Substitutions in a minibinder against ribonuclease VapC

The target is ribonuclease VapC from an Acidobacteriota bacterium, possibly a single domain of it: MPHSTTEAAGVRYIESSALVAALLESDSDALKSLRTRGWKVTSALTIAETARAILRARATARLAADDERAAVRALRRFELRCYVVDVTDAVLARVRRPFPVEPIRTLDAVHLATTELLGEPPSLVVMVTRDTRVRENAEALGYAVE

The starting binder is: DIEEYFEEKIERFERNLERGIENFLEDGDYDPEDVEEFLESLEEQIEEFQKFLLARYEEFKAEQ

Modelled complex:
Amino acid sequence: MPHSTTEAAGVRYIESSALVAALLESDSDALKSLRTRGWKVTSALTIAETARAILRARATARLAADDERAAVRALRRFELRCYVVDVTDAVLARVRRPFPVEPIRTLDAVHLATTELLGEPPSLVVMVTRDTRVRENAEALGYAVE
Amino acid sequence: DIEEYFEEKIERFERNLERGIENFLEDGDYDPEDVEEFLESLEEQIEEFQKFLLARYEEFKAEQ
Repeated sequence: MPHSTTEAAGVRYIESSALVAALLESDSDALKSLRTRGWKVTSALTIAETARAILRARATARLAADDERAAVRALRRFELRCYVVDVTDAVLARVRRPFPVEPIRTLDAVHLATTELLGEPPSLVVMVTRDTRVRENAEALGYAVE
Repeated sequence: DIEEYFEEKIERFERNLERGIENFLEDGDYDPEDVEEFLESLEEQIEEFQKFLLARYEEFKAEQ
């Protein structure tokens, strides 16, 4: 496929469901999205949510020990490649106000708030997610979605 | 306040990068390949952040 006339530049915010899909659910499109060049940004919440997903998969016998170790290593490598944003008081304050498409879960709101508080023009932001509620709100806020 | 935007963004990025380095160093179980991979990840993050800053700079210029 032809490359665009300008190099893609912008924020690629990786939301937890996309990371889980790539690491635990054999979602090759999610994995491709994680590998796409761009400034990778995520929340500390994403790391925690994905670690919990790995633990749950182990506890329910959906992962063998070797696969669990591989998933943990992959999560570690992902974290090292990202600008990781804390769940700050400002993020939590934004979470308490509505988003364009309600209802959403608190954890979904954290991801949307984190992205919004980066303060970047929506034209420079892609949210990478597998969650319908996050996708709908990201689109309403003007972000591209993968 | 273009100057303030860039100064703040760079400072936050640097602090985040420093935290990643500290986290890597606190992990006591790594080998030379892990070190090389980490250094490559730092290089990639810096490169992509620089591309982002250039895009933002060009956008600021186009607005005025």

All structures and binding effects described here are computed rather than measured.

Is predicted binding increased, decreased or unchanged by F24M/S41M/F52K? Greatly decreased. In the starting binder, Phe24 on helix 1 rests against target Leu80, while on helix 2 Ser41 hydrogen-bonds to the Leu80 backbone and Phe52 lies against target Gly10, Val11, Trp39, Glu120 and Leu124. Lysine plausibly suits that largely nonpolar patch poorly, but this candidate cannot be placed reliably, and no substitution can be singled out.

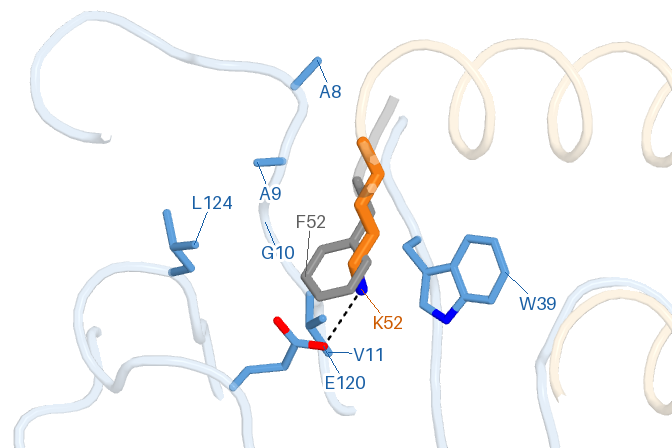
F52K near target Val11, Trp39, Glu120 and Leu124, with the old side chain gray, the new one orange and target residues blue. Here and below, any dashes link polar atoms that lie close in one sampled model; a bond that most other predictions lack is treated as absent in the text.

Does E48R/F49E leave predicted affinity intact? No, it drops sharply. Both original helix 2 residues touch target Trp39, and binder Glu48 also forms a salt bridge with target Arg37. No dependable structure emerges, but putting like charges together and replacing an aromatic contact with an acid could both be costly.

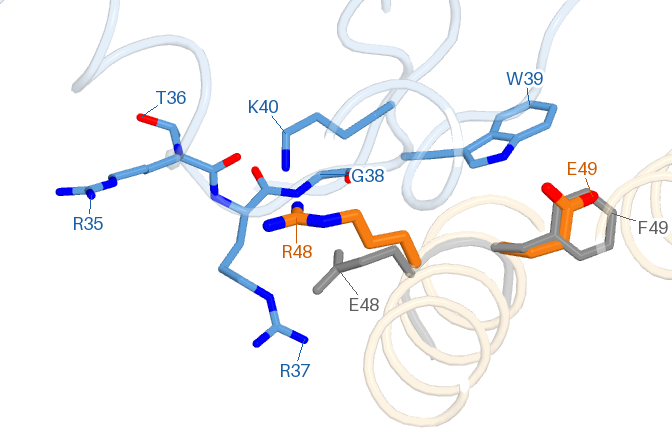
E48R/F49E overlaid on the earlier design's pose, near target Arg37, Gly38 and Trp39.

Would the binder be expected to bind better or worse after D27N/E37N/S41Y? Much worse. Binder Asp27 pairs with target Arg76, and binder Glu37 with target Arg77 and Arg81. Asparagines cannot supply those charges, and tyrosine may be too large for the place Ser41 occupies. The candidate's position on the target is uncertain, so these remain inferences.

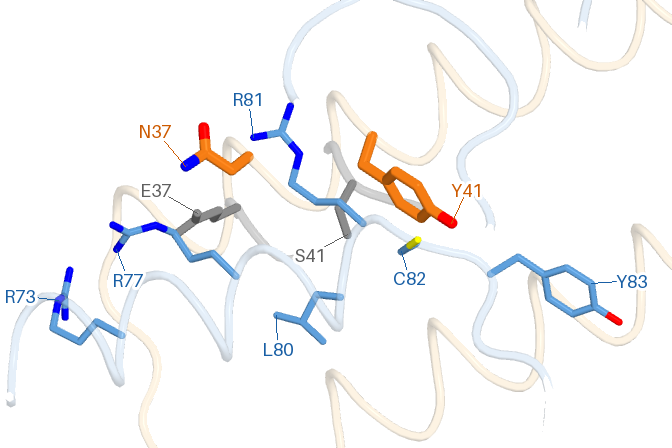
S41Y and E37N near target Arg77, Leu80 and Arg81.

If we introduce S41D/F49Y, should we expect the binder to improve? No, expect a decline. Binder Asp41 gains a salt bridge with target Arg77 but gives up serine's hydrogen bond to the Leu80 backbone. Binder Tyr49 touches target Trp39 as phenylalanine did. Either the charge or the added hydroxyl may be awkward to bury; the contacts do not settle which.

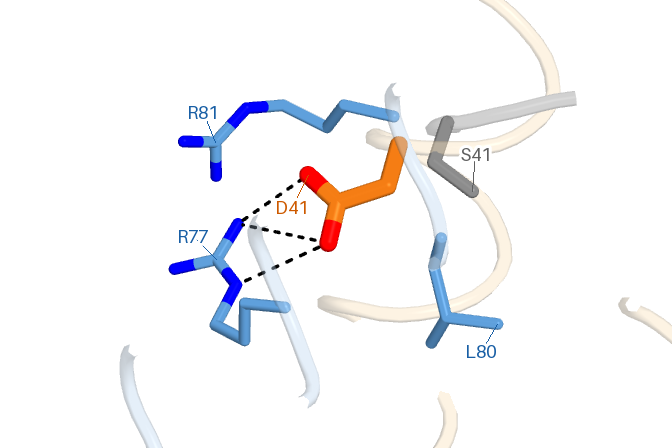
S41D near target Arg77, Leu80 and Arg81.

How does F38L/E48A change predicted affinity for the target? It probably raises it. On helix 2, Leu38 only grazes target Leu80, where phenylalanine made fuller contact. Binder Ala48 keeps the contact with target Trp39 but loses the salt bridge to Arg37 and the hydrogen bond to Gly38. Lost contacts do not explain a gain, though a small nonpolar group may suit the tryptophan better than an acid. This candidate becomes the running best, carrying both substitutions forward.

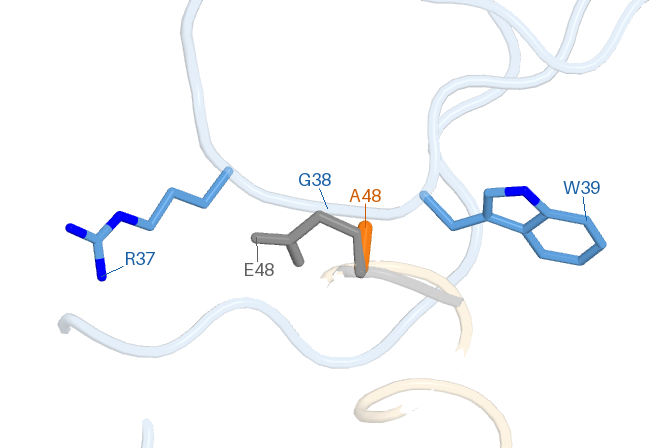
E48A near target Arg37, Gly38 and Trp39.

Does F13K/K51I/E59F increase, decrease or preserve computed binding? It decreases it greatly. Phe13 on helix 1 sits against target Trp39 and Tyr83, which lysine hardly reaches, and binder Asn16 loses its hydrogen bond to the target Val84 backbone. Binder Ile51 meets target Ala9, while Phe59 trades a hydrogen bond to target Ser123 for contact with Pro121. The lost aromatic packing plausibly outweighs these new nonpolar contacts.

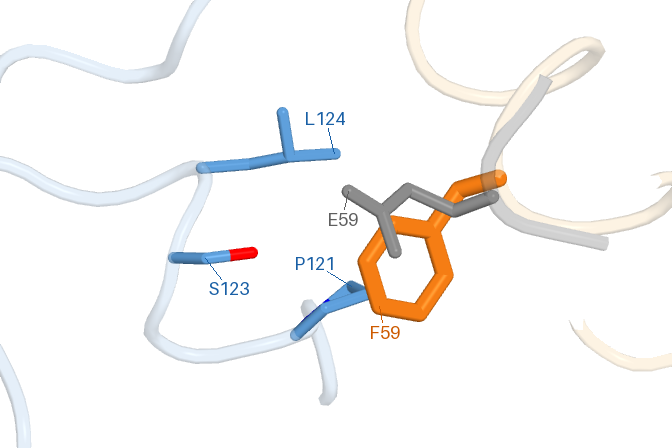
E59F near target Pro121, Ser123 and Leu124.

Is modelled affinity intact after N16H/E59Y? Yes, it is about the same. On helix 1, His16 hydrogen-bonds to the backbone of target Cys82 instead of Val84, and binder Arg19 loses its links to Val84 and Asp86. Binder Tyr59 leaves target Ser123 and Leu124 for Pro121. Gains and losses may cancel, and neither substitution is kept.

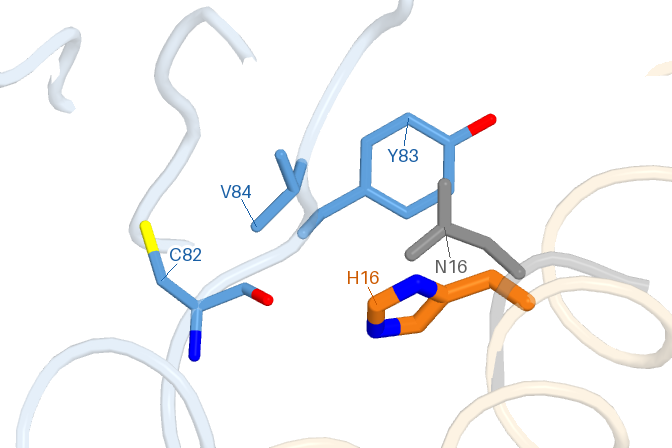
N16H near target Cys82, Tyr83 and Val84.

Should R12I/N16W make the binder bind better or worse? Far worse, by prediction. Binder Ile12 lies closer against target Tyr83 than arginine did, and Trp16 spreads across target Arg81, Cys82 and Tyr83. However, binder Phe13 loses Tyr83, and Arg19 loses Val84 and Asp86. Since Arg19 also let go in the previous candidate without a net cost, crowding of Phe13 is the likelier explanation.

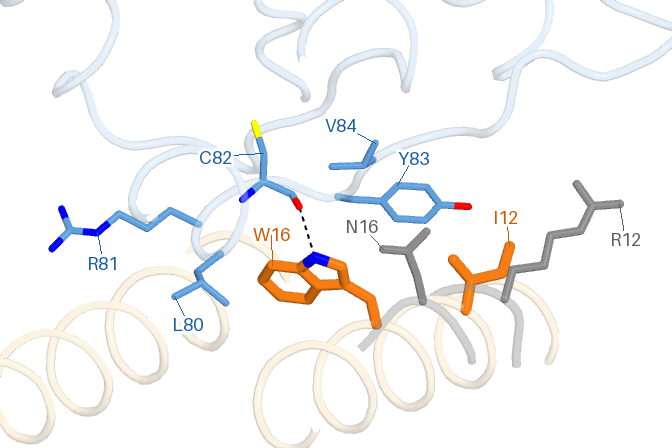
N16W and R12I near target Arg81, Cys82, Tyr83 and Val84.

Should we expect an improvement from F13M/R56L/E59Q? No, expect a steep decline. Binder Met13 still touches target Trp39 and Tyr83, and Gln59 keeps the hydrogen bond to target Ser123. On helix 2, Leu56 retains arginine's nonpolar contacts but cannot form its salt bridge with target Glu120, against which binder Tyr5 also stops packing. Weaker engagement of Glu120 may matter, as may the missing ring at binder position 13.

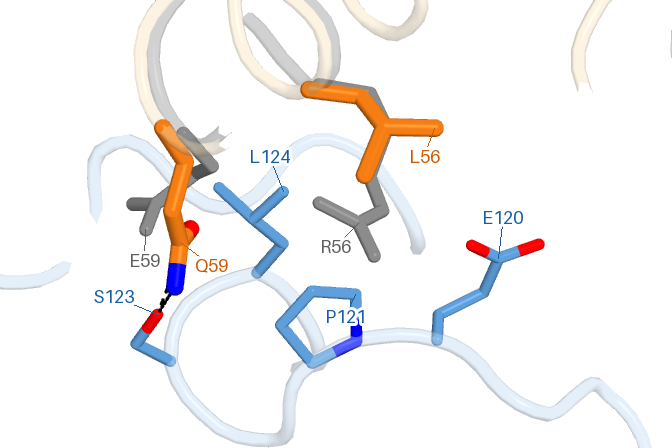
R56L and E59Q near target Glu120, Pro121, Ser123 and Leu124.

What does F24M/L38A/E44L do to computed affinity? It probably lowers it. Binder Met24 still meets target Leu80, Ala38 only brushes it, and Leu44 gains contact with target Arg81. Binder Gln45 adds backbone hydrogen bonds to the target, but Phe13 loses Trp39, Arg19 loses Val84, and Glu37 loses its salt bridge to Arg81. Smaller side chains around Leu80 may let the helices settle less favorably.

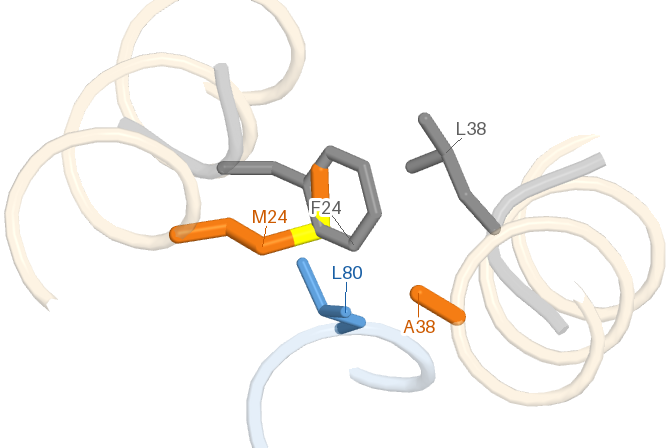
F24M and L38A near target Leu80.

Is the predicted effect of K9E/R12H/F13M an increase, a decrease or no change? A large decrease. On helix 1, Lys9 hydrogen-bonds to the target Leu118 backbone and pairs with Glu120, which a glutamate would be expected to repel. Binder Arg12 has little contact to lose, but Phe13 again gives up its ring. With no trustworthy placement of this candidate, their shares are unclear.

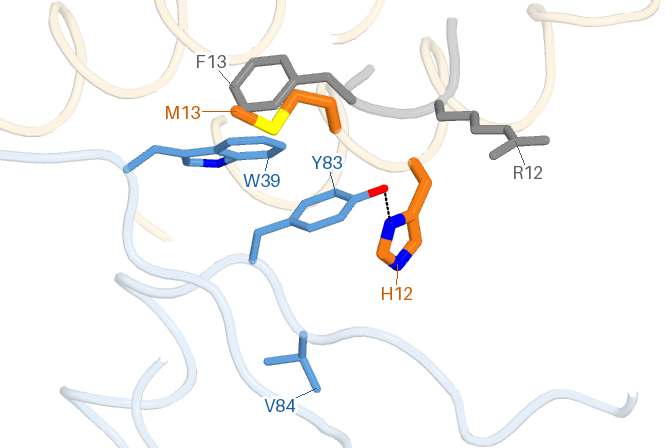
F13M and R12H near target Trp39, Tyr83 and Val84.

Does E37K/K51Q leave expected affinity intact? No, it drops. Binder Lys37 still lies against target Arg77, but the salt bridge with Arg81 is gone, as is binder Glu59's hydrogen bond to target Ser123. Binder Gln51 removes a positive charge near target Arg37 and just grazes Ala9. Placing lysine among the target's arginines probably costs more than that relief returns.

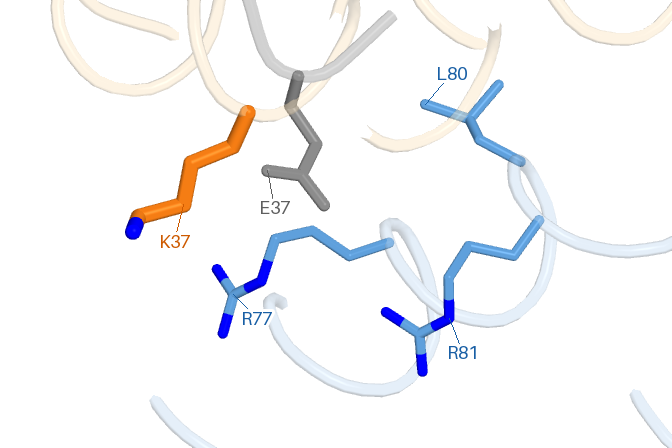
E37K near target Arg77, Leu80 and Arg81.

Would predicted binding be better or worse after R12A/S41G/E59Y? Better. Binder Ala12, like arginine, scarcely meets target Tyr83. Binder Gly41 gives up the hydrogen bond to target Leu80, while Tyr59 drops the one to Ser123 and lies across Pro121 and Leu124. New salt bridges join binder Asp34 to target Arg76 and binder Glu44 to target Lys40. Glycine may let helix 2 settle closer, but no substitution is isolated, and E59Y brought no net gain alongside N16H. All three pass into the new running best.

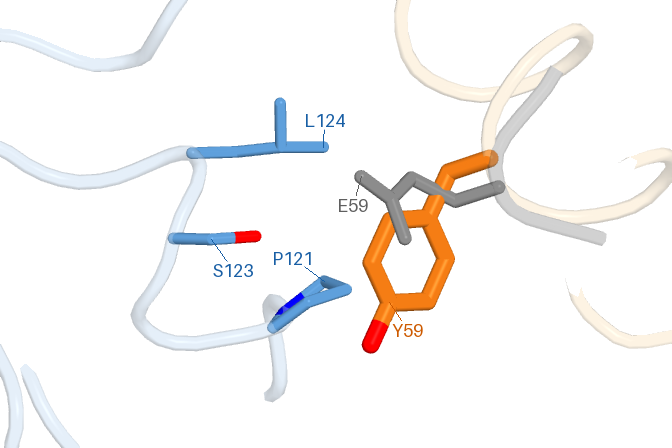
E59Y near target Pro121, Ser123 and Leu124.

With F24R/F52M/A55F, should we expect the binder to improve? No, expect a decline. Binder Arg24 keeps contact with target Leu80 but brings like charge next to Arg76, which now pairs with binder Asp29 instead of Asp27. Binder Met52 no longer reaches target Val11 or Glu120, and salt bridges from binder Glu37 and Glu44 are lost. Binder Phe55 adds packing against target Ala9 and Leu124, apparently too little to compensate.

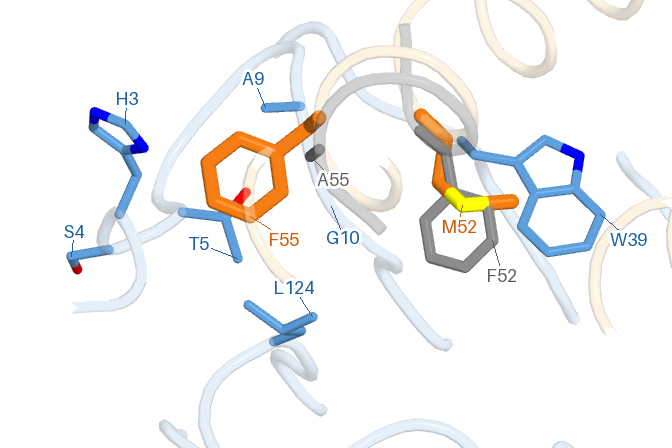
F52M and A55F near target Ala9, Gly10, Trp39 and Leu124.

How does L25I/K51A change modelled affinity? It probably leaves it about unchanged. Binder position 25 makes no lasting target contact with either side chain. Binder Ala51 removes the like charge near target Arg37 and touches Ala9, so that repulsion seems to cost little. The running best stays as it is.

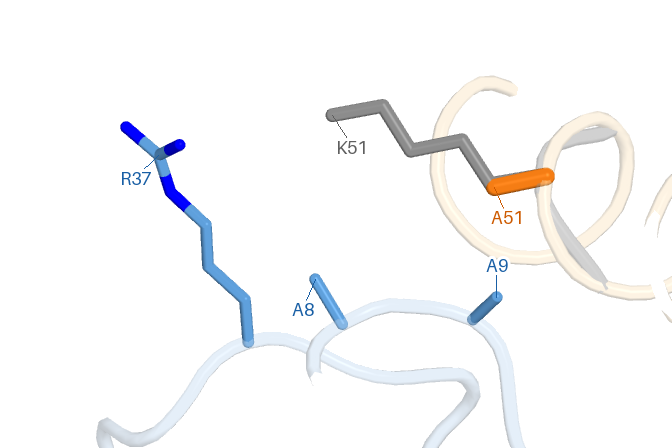
K51A near target Ala8, Ala9 and Arg37.

Is computed binding increased, decreased or unchanged by E14L/E36Q/E58K? Essentially unchanged. None of these binder positions, 14 on helix 1 or 36 and 58 on helix 2, touches the target consistently before or after. That probably explains why even a charge reversal passes unnoticed. The substitutions are not kept.

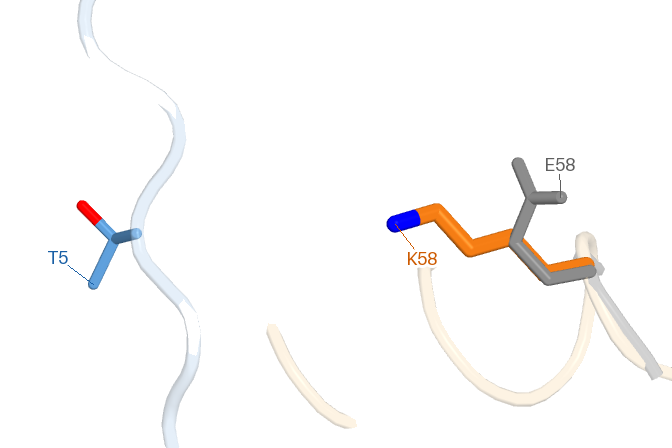
E58K with target Thr5.

Does predicted affinity remain intact after Q45F/K51Y/R56K? No, it falls sharply. On helix 2, Gln45 hydrogen-bonds to the backbone of target Leu80, Cys82 and Tyr83; phenylalanine packs in the same area but cannot make those bonds. Binder Phe13 loses Tyr83, and salt bridges from Asp34 and Glu40 vanish. Binder Tyr51 reaches target Pro2 and Ala8, while Lys56 keeps the salt bridge to target Glu120 but leaves Pro121. Covering polar backbone with a ring is a plausible main cost.

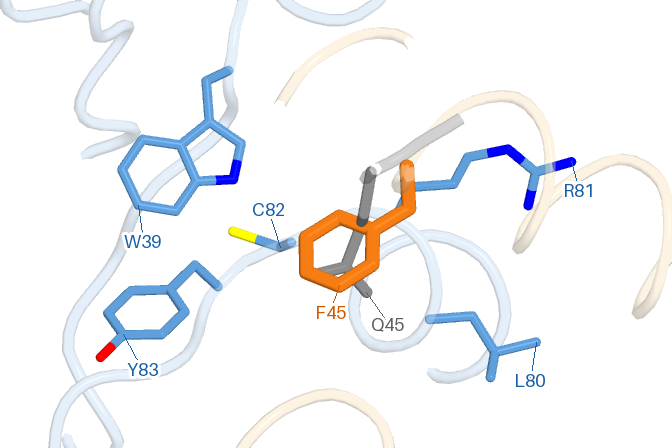
Q45F near target Trp39, Leu80, Arg81, Cys82 and Tyr83.

The best design overall carries R12A/F38L/S41G/E48A/E59Y and is predicted to bind better than the start, with a confidently modelled interface.

Its sequence is: DIEEYFEEKIEAFERNLERGIENFLEDGDYDPEDVEELLEGLEEQIEAFQKFLLARYEYFKAEQ

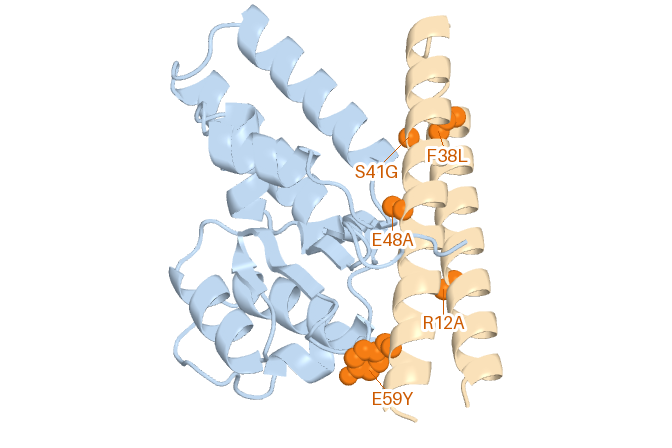
The final complex, with the target pale blue, the binder pale orange and side chains that differ from the start as orange spheres.

The predictions favor a binder that covers the target's nonpolar patches with aromatic rings: Phe13 against Trp39 and Tyr83, Phe24 against Leu80, Phe49 against Trp39, and Phe52 against Val11 and Trp39. Every candidate replacing one of these fares worse, although always with other substitutions present. Small residues appear to suit binder positions 41 and 48, and tyrosine fits position 59 beside target Pro121 and Leu124.

Around that core, the predictions favor acids at binder positions 27, 34, 37, 40 and 44, facing target Arg76, Arg81 and Lys40, and the basic Lys9 and Arg56 facing target Glu120. Binder Gln45 and Asn16 supply polar groups for the target backbone from Leu80 to Val84. The changes to avoid, on this computed evidence, are charge reversals at binder positions 9, 37 and 48, bulk or charge at 41, tryptophan at 16 and a nonpolar ring at 45.